The starting design is a nanobody modelled against the bacterial nucleoid-associated protein Mal48_38710, with its binding loops set against a helix that carries both acidic and nonpolar side chains.

Target sequence: MFKGLSNLASLMANAGELKAKAAEVKDRIAAVRVEGSSGGGMVKVDASGDHRILSITIEETLLVSNDKEMLEDLILAATNQALDLAKKAAASEMTELAGGLGIPGLEDAISKFGASDSPM

Starting nanobody: QVQLVESGGGMVQPGGSLRLSCAASGFTFSEYNMSWVRRAPGKGPEWVSYIRAKNGSTLYADSVKGRFTISRDNAKNTLYLQMNSLKPEDTALYYCARGFLFTDREDYWGQGTQVTVSS

Folding the sequences together gives this model.
């Protein structure tokens, strides 16, 4: 009986700590900034860890070429790269949280999630 | 299934020329934008050139502009890279790829063809 109550108290304490850390990770993920690029930097896209596109920067030389479809291709490529980088950076933040909690197996599970294939 | 097979690599002296080919199968080649990517010894992938499917527009990395020419033959499902005025810095394994690609996934690359520029 006492051992069962001690285990429950430990689980509840760990759950409270996990909840607080999850809120911290959510904030850190939203603060992550990554940059995708295409055409050797002719288009650059900034994204956040929670998958918001924040800005698109286009080199002037690309605009004067007057090739709308090339511009669209470059924007698409830079955006997809930014989203892939954001996914990897968010997984890194979650892995750091898991390591700081000391919960067995949690860090490895999160690391596997961030390493999933990304079709391109 | 997608297959890309590069060929035409070899050893040349600085200033020499090579023409790379990429035979494509398993997809509708004429509908896909294509790139050349290279990987020098001990380095990560570097995008080299790009050609659009729809209008044939091309784009080049600054390091190869004016020396390399990308082209395609949709009837033969083949992508080309003409490399002129080769430099030792062009030594790399050259891959063709669908689209602008910054991933290591094998289904986006051929197996590569080695280009070595040395005296």
């Amino acid at each position: 009986m006492f051992k069962g109550l001690s285990n429950l108290a430990s689980l509840m304490a760990n759950a409270g700590e996990l909840k607080a850390k999850a809120a911290e990770v959510k904030d850190r993920i939203a603060a992550v900034r990554v940059e995708g690029s295409s055409g050797g930097g002719m288009v650059k896209v900034d994204a956040s860890g929670d998958h918001r596109i924040l800005s698109i920067t286009i080199e002037e030389t690309l605009l004067v070429s007057n090739d709308k479809e090339m511009l669209e291709d470059l924007i698409l490529a830079a955006t997809n790269q930014a989203l892939d980088l954001a996914k990897k950076a968010a997984a890194s933040e979650m892995t750091e949280l898991a390591g700081g909690l000391g919960i067995p197996g949690l860090e490895d599970a999160i690391s596997k999630f961030g390493a999933s294939d990304s079709p391109m | 299934q997608v297959q890309l097979v590069e060929s035409g690599g070899g050893m040349v002296q600085p200033g020499g020329s090579l023409r790379l080919s990429c035979a494509a199968s398993g997809f509708t080649f004429s509908e896909y934008n294509m790139s050349w990517v290279r990987r020098a010894p001990g380095k990560g992938p570097e995008w080299v050139s790009y050609i659009r499917a729809k209008n044939g527009s091309t784009l080049y990395a600054d390091s190869v502009k004016g020396r390399f020419t990308i082209s395609r033959d949709n009837a033969k499902n083949t992508l080309y890279l003409q490399m002129n005025s080769l430099k030792p810095e062009d030594t790399a394994l050259y891959y063709c790829a669908r689209g602008f690609l910054f991933t290591d996934r094998e289904d986006y690359w051929g197996q590569g063809t080695q280009v070595t520029v040395s005296s």

Numbering runs sequentially along each chain, without an antibody scheme. The binder's Asn33 and Tyr50 hydrogen-bond to target Asp73, Arg52 forms salt bridges with target Glu69 and Asp73, and Leu59 rests against target Met42, Met70 and Leu74. From CDR3, Phe100 covers target Leu74 and Ala77. All structures and binding outcomes here are computational predictions, not measurements.

## Trial 1

Problem: How does the starting design respond to N55K in CDR2, with F102G and D107N in CDR3?

Solution: It ranks higher and becomes the parent, the design that receives the next mutations. Asn55 only grazes target Asp67, whereas the longer, positive Lys55 forms a salt bridge with target Glu69. Gly102 gives up most of the phenylalanine's contact with target Gln81, position 107 stays unengaged, and the pose shifts. Charge pairing may help, but no mutation is isolated.

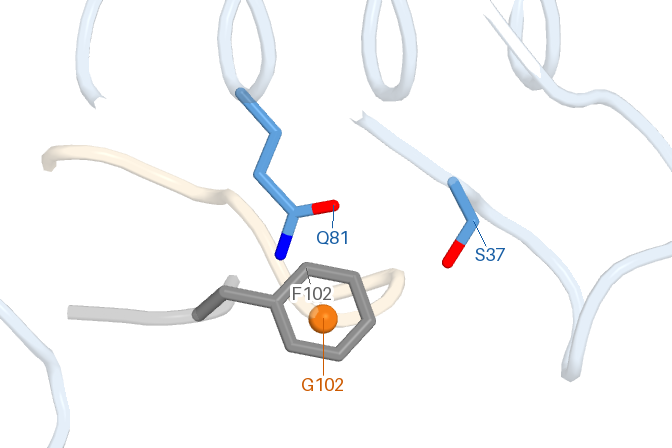
F102G near target Ser37 and Gln81, with the old side chain gray, the new residue orange and target residues blue. Only one of the repeated predictions is pictured each time, with dashes for its possible hydrogen bonds; the text follows the consensus of the predictions, so the two can differ.

## Trial 2

Problem: What happens when Y50H in CDR2 accompanies F100D in CDR3?

Solution: The variant ranks far lower, with no reliable placement on the target. The parent's Tyr50 lies against target Met70 and hydrogen-bonds to Asp73, a role the shorter histidine may fill poorly. Phe100 has no steady contact in this parent, but aspartate there could be repelled by the acidic surface.

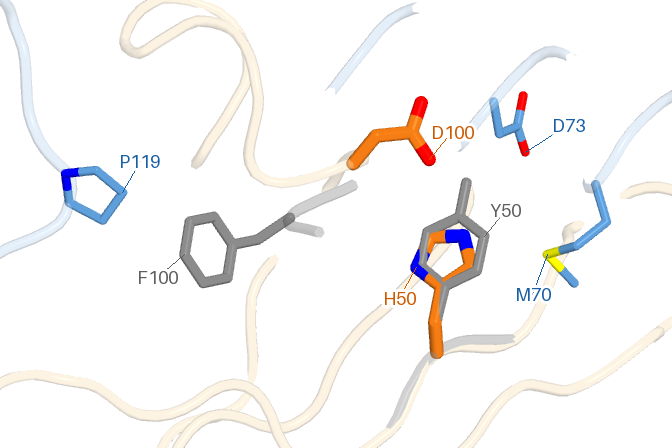
Y50H and F100D overlaid on the parent's pose, with target Met70, Asp73 and Pro119.

## Trial 3

Problem: How does the parent fare with L59P in CDR2 and N107Y in CDR3?

Solution: The pair is strongly disfavored by the calculation, and the pose becomes uncertain. Leu59 covers the nonpolar patch of target Met42, Met70 and Leu74, while Asn107 has no lasting contact. Proline is the likelier cause, since it reaches less far and can distort the backbone.

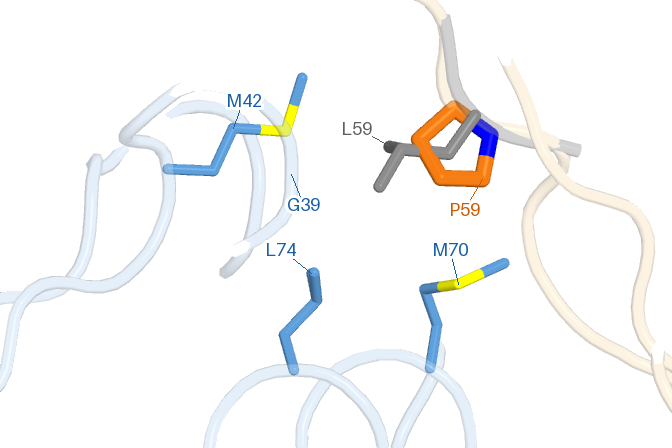
L59P overlaid on the parent's pose, with target Gly39, Met42, Met70 and Leu74.

## Trial 4

Problem: What follows from the CDR3 mutations L101H, T103L and N107I?

Solution: This is a much poorer predicted binder, without a dependable pose. In the parent, Leu101 meets target Asp73, Leu74 and Ala77, Thr103 meets target Ala77, and Asn107 is unengaged. Polar histidine may suit this largely nonpolar spot badly, and Leu103 may crowd it.

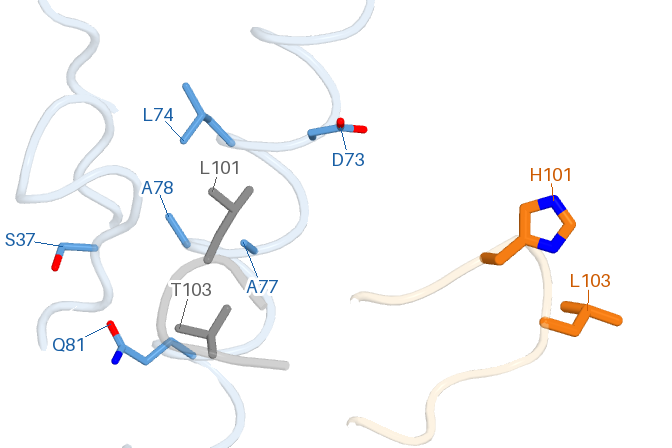
L101H and T103L overlaid on the parent's pose, with target Asp73, Leu74, Ala77 and Gln81.

## Trial 5

Problem: What is the effect of two serines, N33S in CDR1 and R52S in CDR2?

Solution: The calculation favors them, and both join the parent. Ser33 keeps the hydrogen bond to target Asp73. Position 52 trades its salt bridge to target Asp73, and its contact with Glu69 and Met70, for a hydrogen bond to target Asp67. As the pose shifts, the backbones of Ala53 and Lys54 gain hydrogen bonds to target Glu69, and Lys55 gains one to the backbone of target Asn66. Smaller side chains plausibly let CDR2 settle closer.

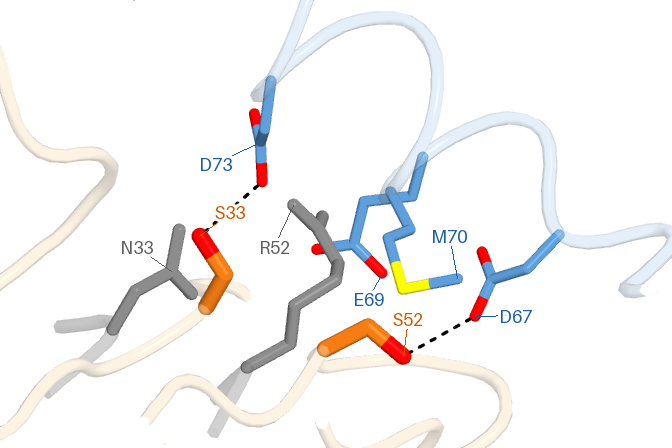
N33S and R52S beside target Asp67, Glu69, Met70 and Asp73.

## Trial 6

Problem: How do the neighboring CDR3 mutations F100P and L101W affect the design?

Solution: They give a better predicted binder and are carried forward. Pro100 lies against target Asp73 and Ala77, as Phe100 does in the parent, and Trp101, like the leucine, only brushes target Ala77. Framework residues Arg39 and Tyr95 gain contact with target Met120, although Arg105 comes near the like charge of target Lys87. The local contacts do not explain the gain; proline may stiffen the loop in a useful shape.

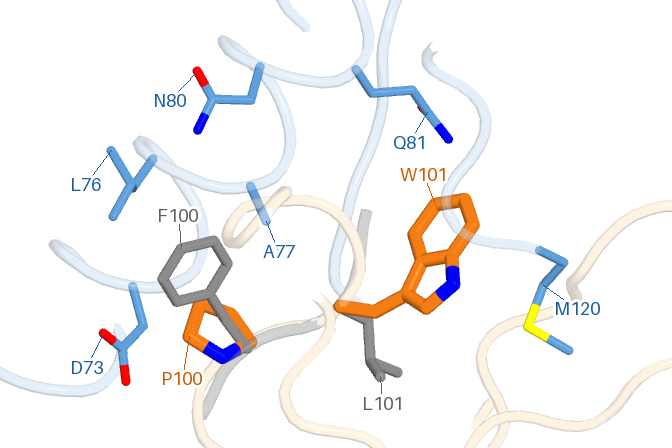
F100P and L101W with target Asp73, Leu76, Ala77, Asn80, Gln81 and Met120.

## Trial 7

Problem: What comes of reversing two charges, with E31K in CDR1 and R105E in CDR3?

Solution: The variant ranks about the same, so the parent stays. Neither residue at position 31 holds a target contact. Glu105 loses the arginine's salt bridges to target Asp84 and Asp117, and Tyr95 leaves target Met120. Relief of the repulsion from target Lys87 may compensate, or these contacts may contribute little.

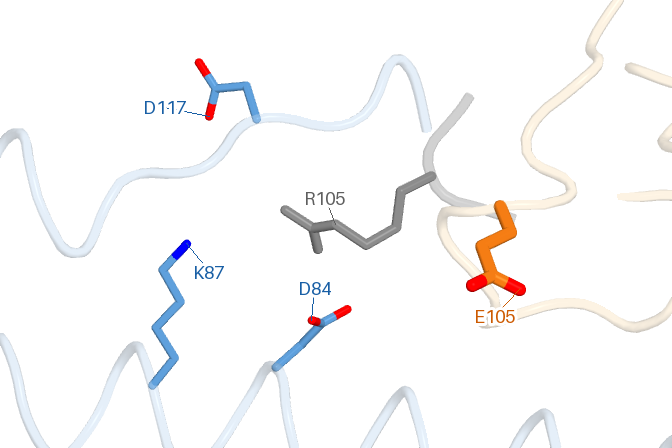
R105E with target Asp84, Lys87 and Asp117.

## Trial 8

Problem: Where does S57L in CDR2, with W101R and G102N in CDR3, place the design?

Solution: It ranks far lower, and no convincing complex emerges. Ser57 hydrogen-bonds to target Asp67 and nestles against Met70, and leucine has no hydroxyl for that bond. Trp101 and Gly102 contribute little or no contact, though replacing them could reshape CDR3.

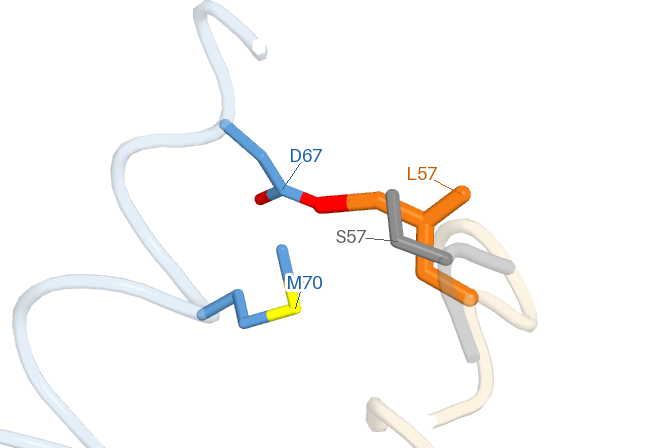
S57L beside target Asp67 and Met70.

## Trial 9

Problem: What do P100R and R105S, both in CDR3, do together?

Solution: They are computed to be highly unfavorable. Position 100 loses target Asp73 and Ala77, and position 105 loses its salt bridges. In the shifted pose Trp101 reaches target Ala77, but Arg39, Pro45 and Tyr95 leave target Met120. Since losing Arg105 is tolerated in trial 7, the long, charged Arg100 is the stronger suspect.

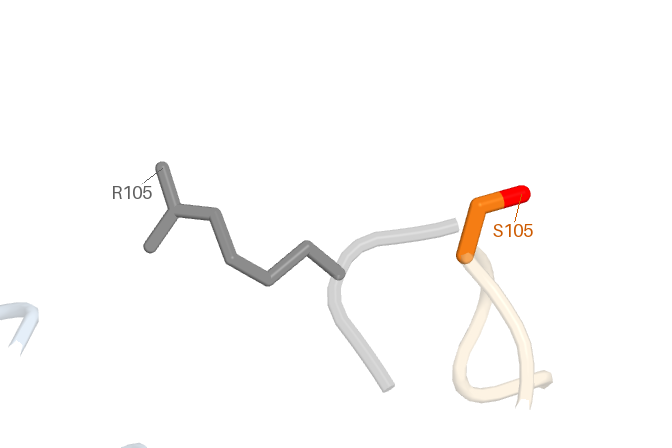
R105S with the parent overlaid on the new pose and no target residue close enough to draw.

## Trial 10

Problem: How does the calculation treat Y50H with A53K, both in CDR2?

Solution: It strongly disfavors them. His50 keeps the tyrosine's contacts with target Met70 and Asp73, and Lys53 keeps the backbone bond to target Glu69 while also leaning against it. However, Ser52 loses its bond to target Asp67, and Lys55 no longer lies against target Asn66 and Asp67. A disturbed CDR2 fit may be responsible.

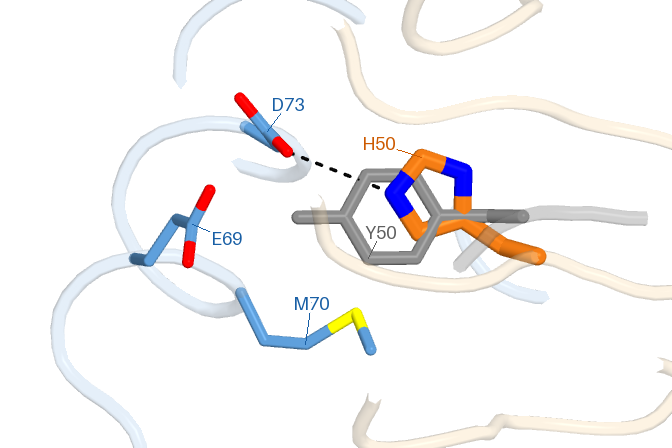
Y50H beside target Glu69, Met70 and Asp73.

## Trial 11

Problem: What results from the reversions S33N and P100F, plus S57T in CDR2?

Solution: The design ranks far below the parent. Asn33 and Thr57 retain the hydrogen bonds to target Asp73 and Asp67, respectively. Phe100 keeps target Ala77 but exchanges Asp73 for Ser38 and Leu74. Ala53 and Lys54 lose their backbone bonds to target Glu69, and Arg39 leaves target Met120, suggesting that added bulk unseats the binder.

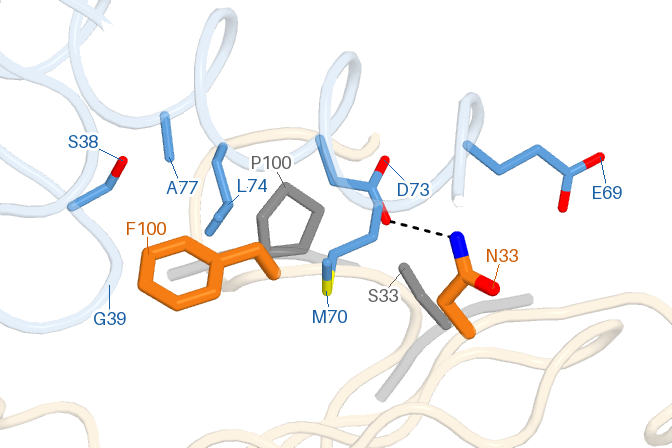
P100F and S33N with target Ser38, Glu69, Asp73, Leu74 and Ala77.

## Trial 12

Problem: How does the parent take three tyrosines, S57Y, P100Y and G102Y?

Solution: It becomes a far poorer predicted binder. Tyr57 swaps the hydrogen bond to target Asp67 for one to the Ser65 backbone. Tyr100 leaves target Asp73 and bonds to the backbone of target Gly39, while Tyr102 gains target Ala77 and Tyr95 loses target Met120. The new contacts apparently cannot replace the old ones.

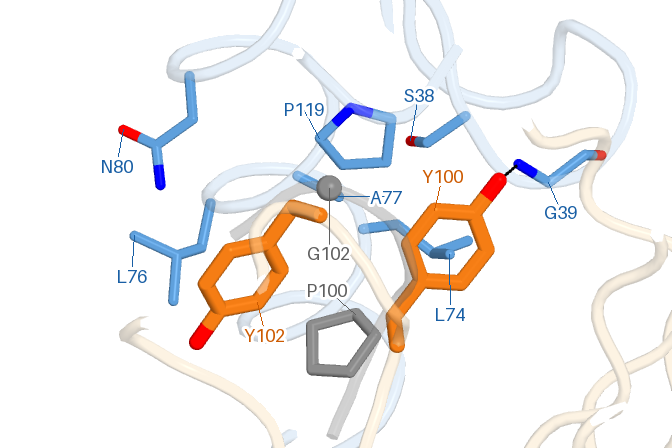
P100Y and G102Y with target Ser38, Gly39, Leu74 and Ala77.

## Trial 13

Problem: What is the outcome of S33N, K55S and P100L, one in each binding loop?

Solution: The set is computed to be very unfavorable. Asn33 still bonds to target Asp73, Ser55 bonds to target Asp67 instead of Asn66, and Leu100 adds target Leu74 to the proline's contacts. Yet the pose shifts, Ala53 loses its bond to target Glu69, and Arg39 and Pro45 leave target Met120. Overall seating may matter more than local contact.

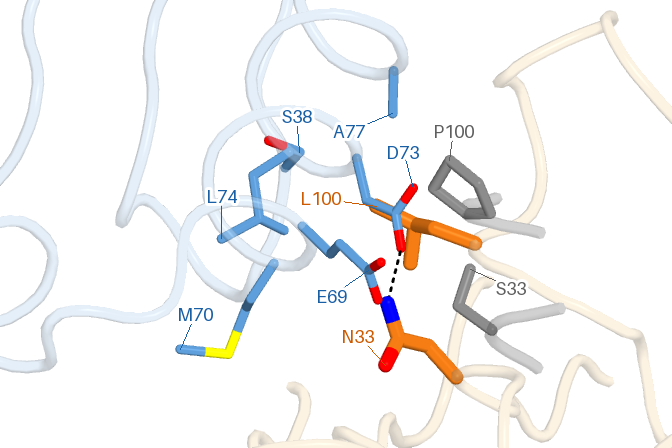
P100L and S33N with target Glu69, Asp73, Leu74 and Ala77.

## Trial 14

Problem: What happens when Y50F and S52I remove two hydroxyls from CDR2?

Solution: The variant ranks much lower and cannot be placed with confidence. Neither new side chain can make the parent's hydrogen bonds, from Tyr50 to target Asp73 and from Ser52 to target Asp67. Covering carboxylates without supplying partners is generally costly, which may explain the drop.

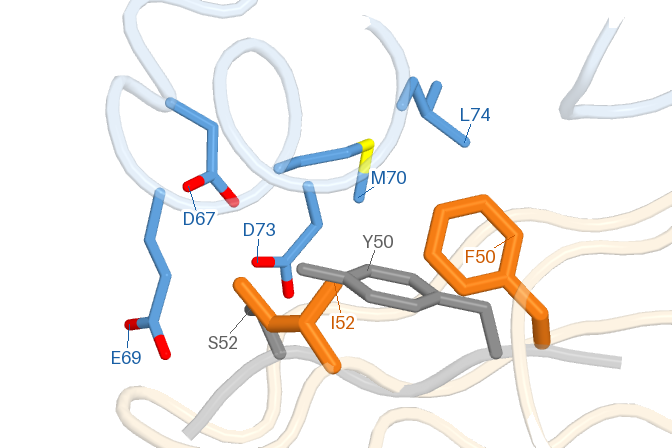
Y50F and S52I with target Asp67, Met70 and Asp73.

## Trial 15

Problem: How do the reversions S52R and G102F fare alongside T103V in CDR3?

Solution: They are heavily disfavored by the calculation, leaving the pose unresolved. Ser52 bonds to target Asp67, whereas Gly102 is unengaged and Thr103 only skims target Asn80. Arginine and phenylalanine are accommodated in the starting design, but may be too large for this parent's arrangement.

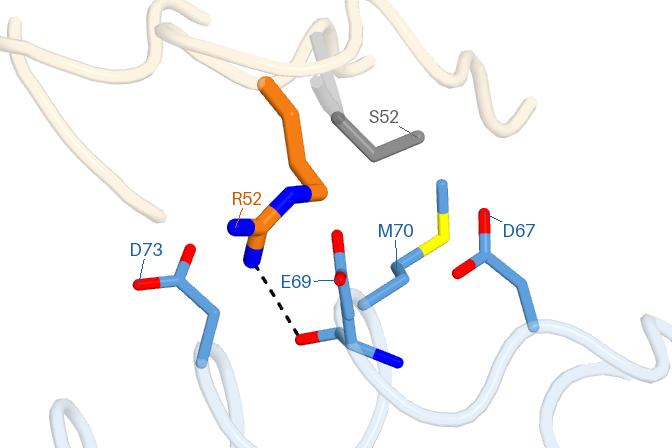
S52R with target Asp67, Glu69, Met70 and Asp73.

## Trial 16

Problem: What do S33N and T103V do without other mutations?

Solution: They make a much poorer predicted binder. Asn33 keeps the bond to target Asp73, and Val103 keeps the faint contact with target Asn80. Elsewhere, Ala53 and Lys54 lose their backbone bonds to target Glu69, and Pro45 leaves target Met120. The Ala53 bond disappears in every S33N trial, which implicates asparagine, although it is never tested alone.

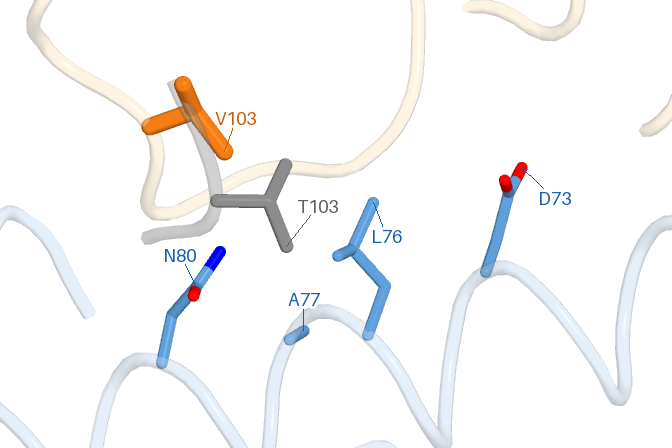
T103V with target Asp73, Leu76, Ala77 and Asn80.

## Trial 17

Problem: Where does the design rank with Y50H and S52H in CDR2 and G102T in CDR3?

Solution: It ranks far lower, with no trustworthy pose. Histidine can hydrogen-bond, but may miss the geometry by which Tyr50 and Ser52 reach target Asp73 and Asp67. Thr102 could also restrict the loop where glycine, though out of contact, allows it to bend.

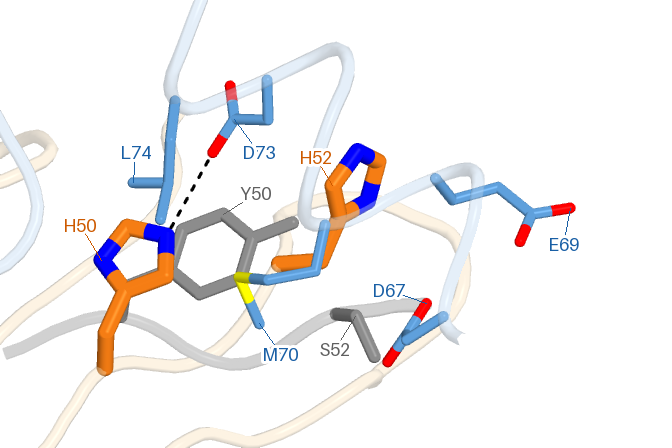
Y50H and S52H with target Asp67, Met70 and Asp73.

## Trial 18

Problem: What is predicted for Y50F and S52D in CDR2, with G102N in CDR3?

Solution: The combination is computed to be strongly unfavorable, and its placement is uncertain. Phe50 lacks the hydroxyl that serves target Asp73. Asp52 replaces a hydrogen-bond donor with a negative charge near target Asp67 and Glu69, where repulsion is likely. The share due to Asn102 is unknown.

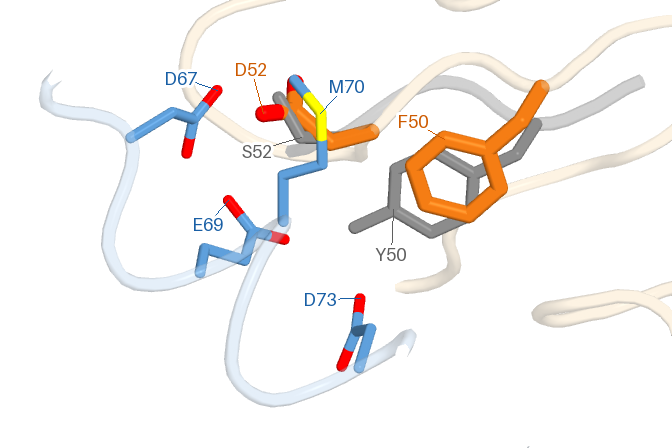
Y50F and S52D with target Asp67, Glu69, Met70 and Asp73.

## The resulting design

The best design is the parent from trial 6, carrying N33S, R52S, N55K, F100P, L101W, F102G and D107N. It ranks far higher than the start, and its interface is predicted with moderate confidence.

Final sequence: QVQLVESGGGMVQPGGSLRLSCAASGFTFSEYSMSWVRRAPGKGPEWVSYISAKKGSTLYADSVKGRFTISRDNAKNTLYLQMNSLKPEDTALYYCARGPWGTDRENYWGQGTQVTVSS

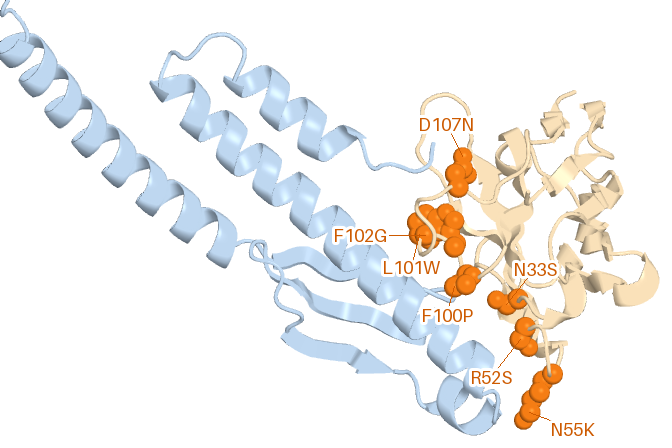
The final complex, with the target pale blue, the binder pale orange and side chains that differ from the start as orange spheres.

## What this target favors

The predictions favor a close, hydrogen-bonded fit to target Asp67, Glu69 and Asp73. Small serines at binder positions 33, 52 and 57 supply it, together with Tyr50 and the backbone of Ala53 and Lys54, while Lys55 reaches target Asn66. Nonpolar contact comes from the Tyr50 ring on target Met70, Leu59 on target Met42, Met70 and Leu74, and compact Pro100 on target Ala77. The Arg105 salt bridges appear dispensable.

The calculation disfavors variants that enlarge the binder's serines or Gly102, or that replace Tyr50, Leu59 or Pro100, even when new contacts form. Because the mutations come in groups, each positional preference is an inference. Taken together, the predictions favor side chains that partner the target's carboxylates while leaving room for the CDR2 backbone to reach target Glu69.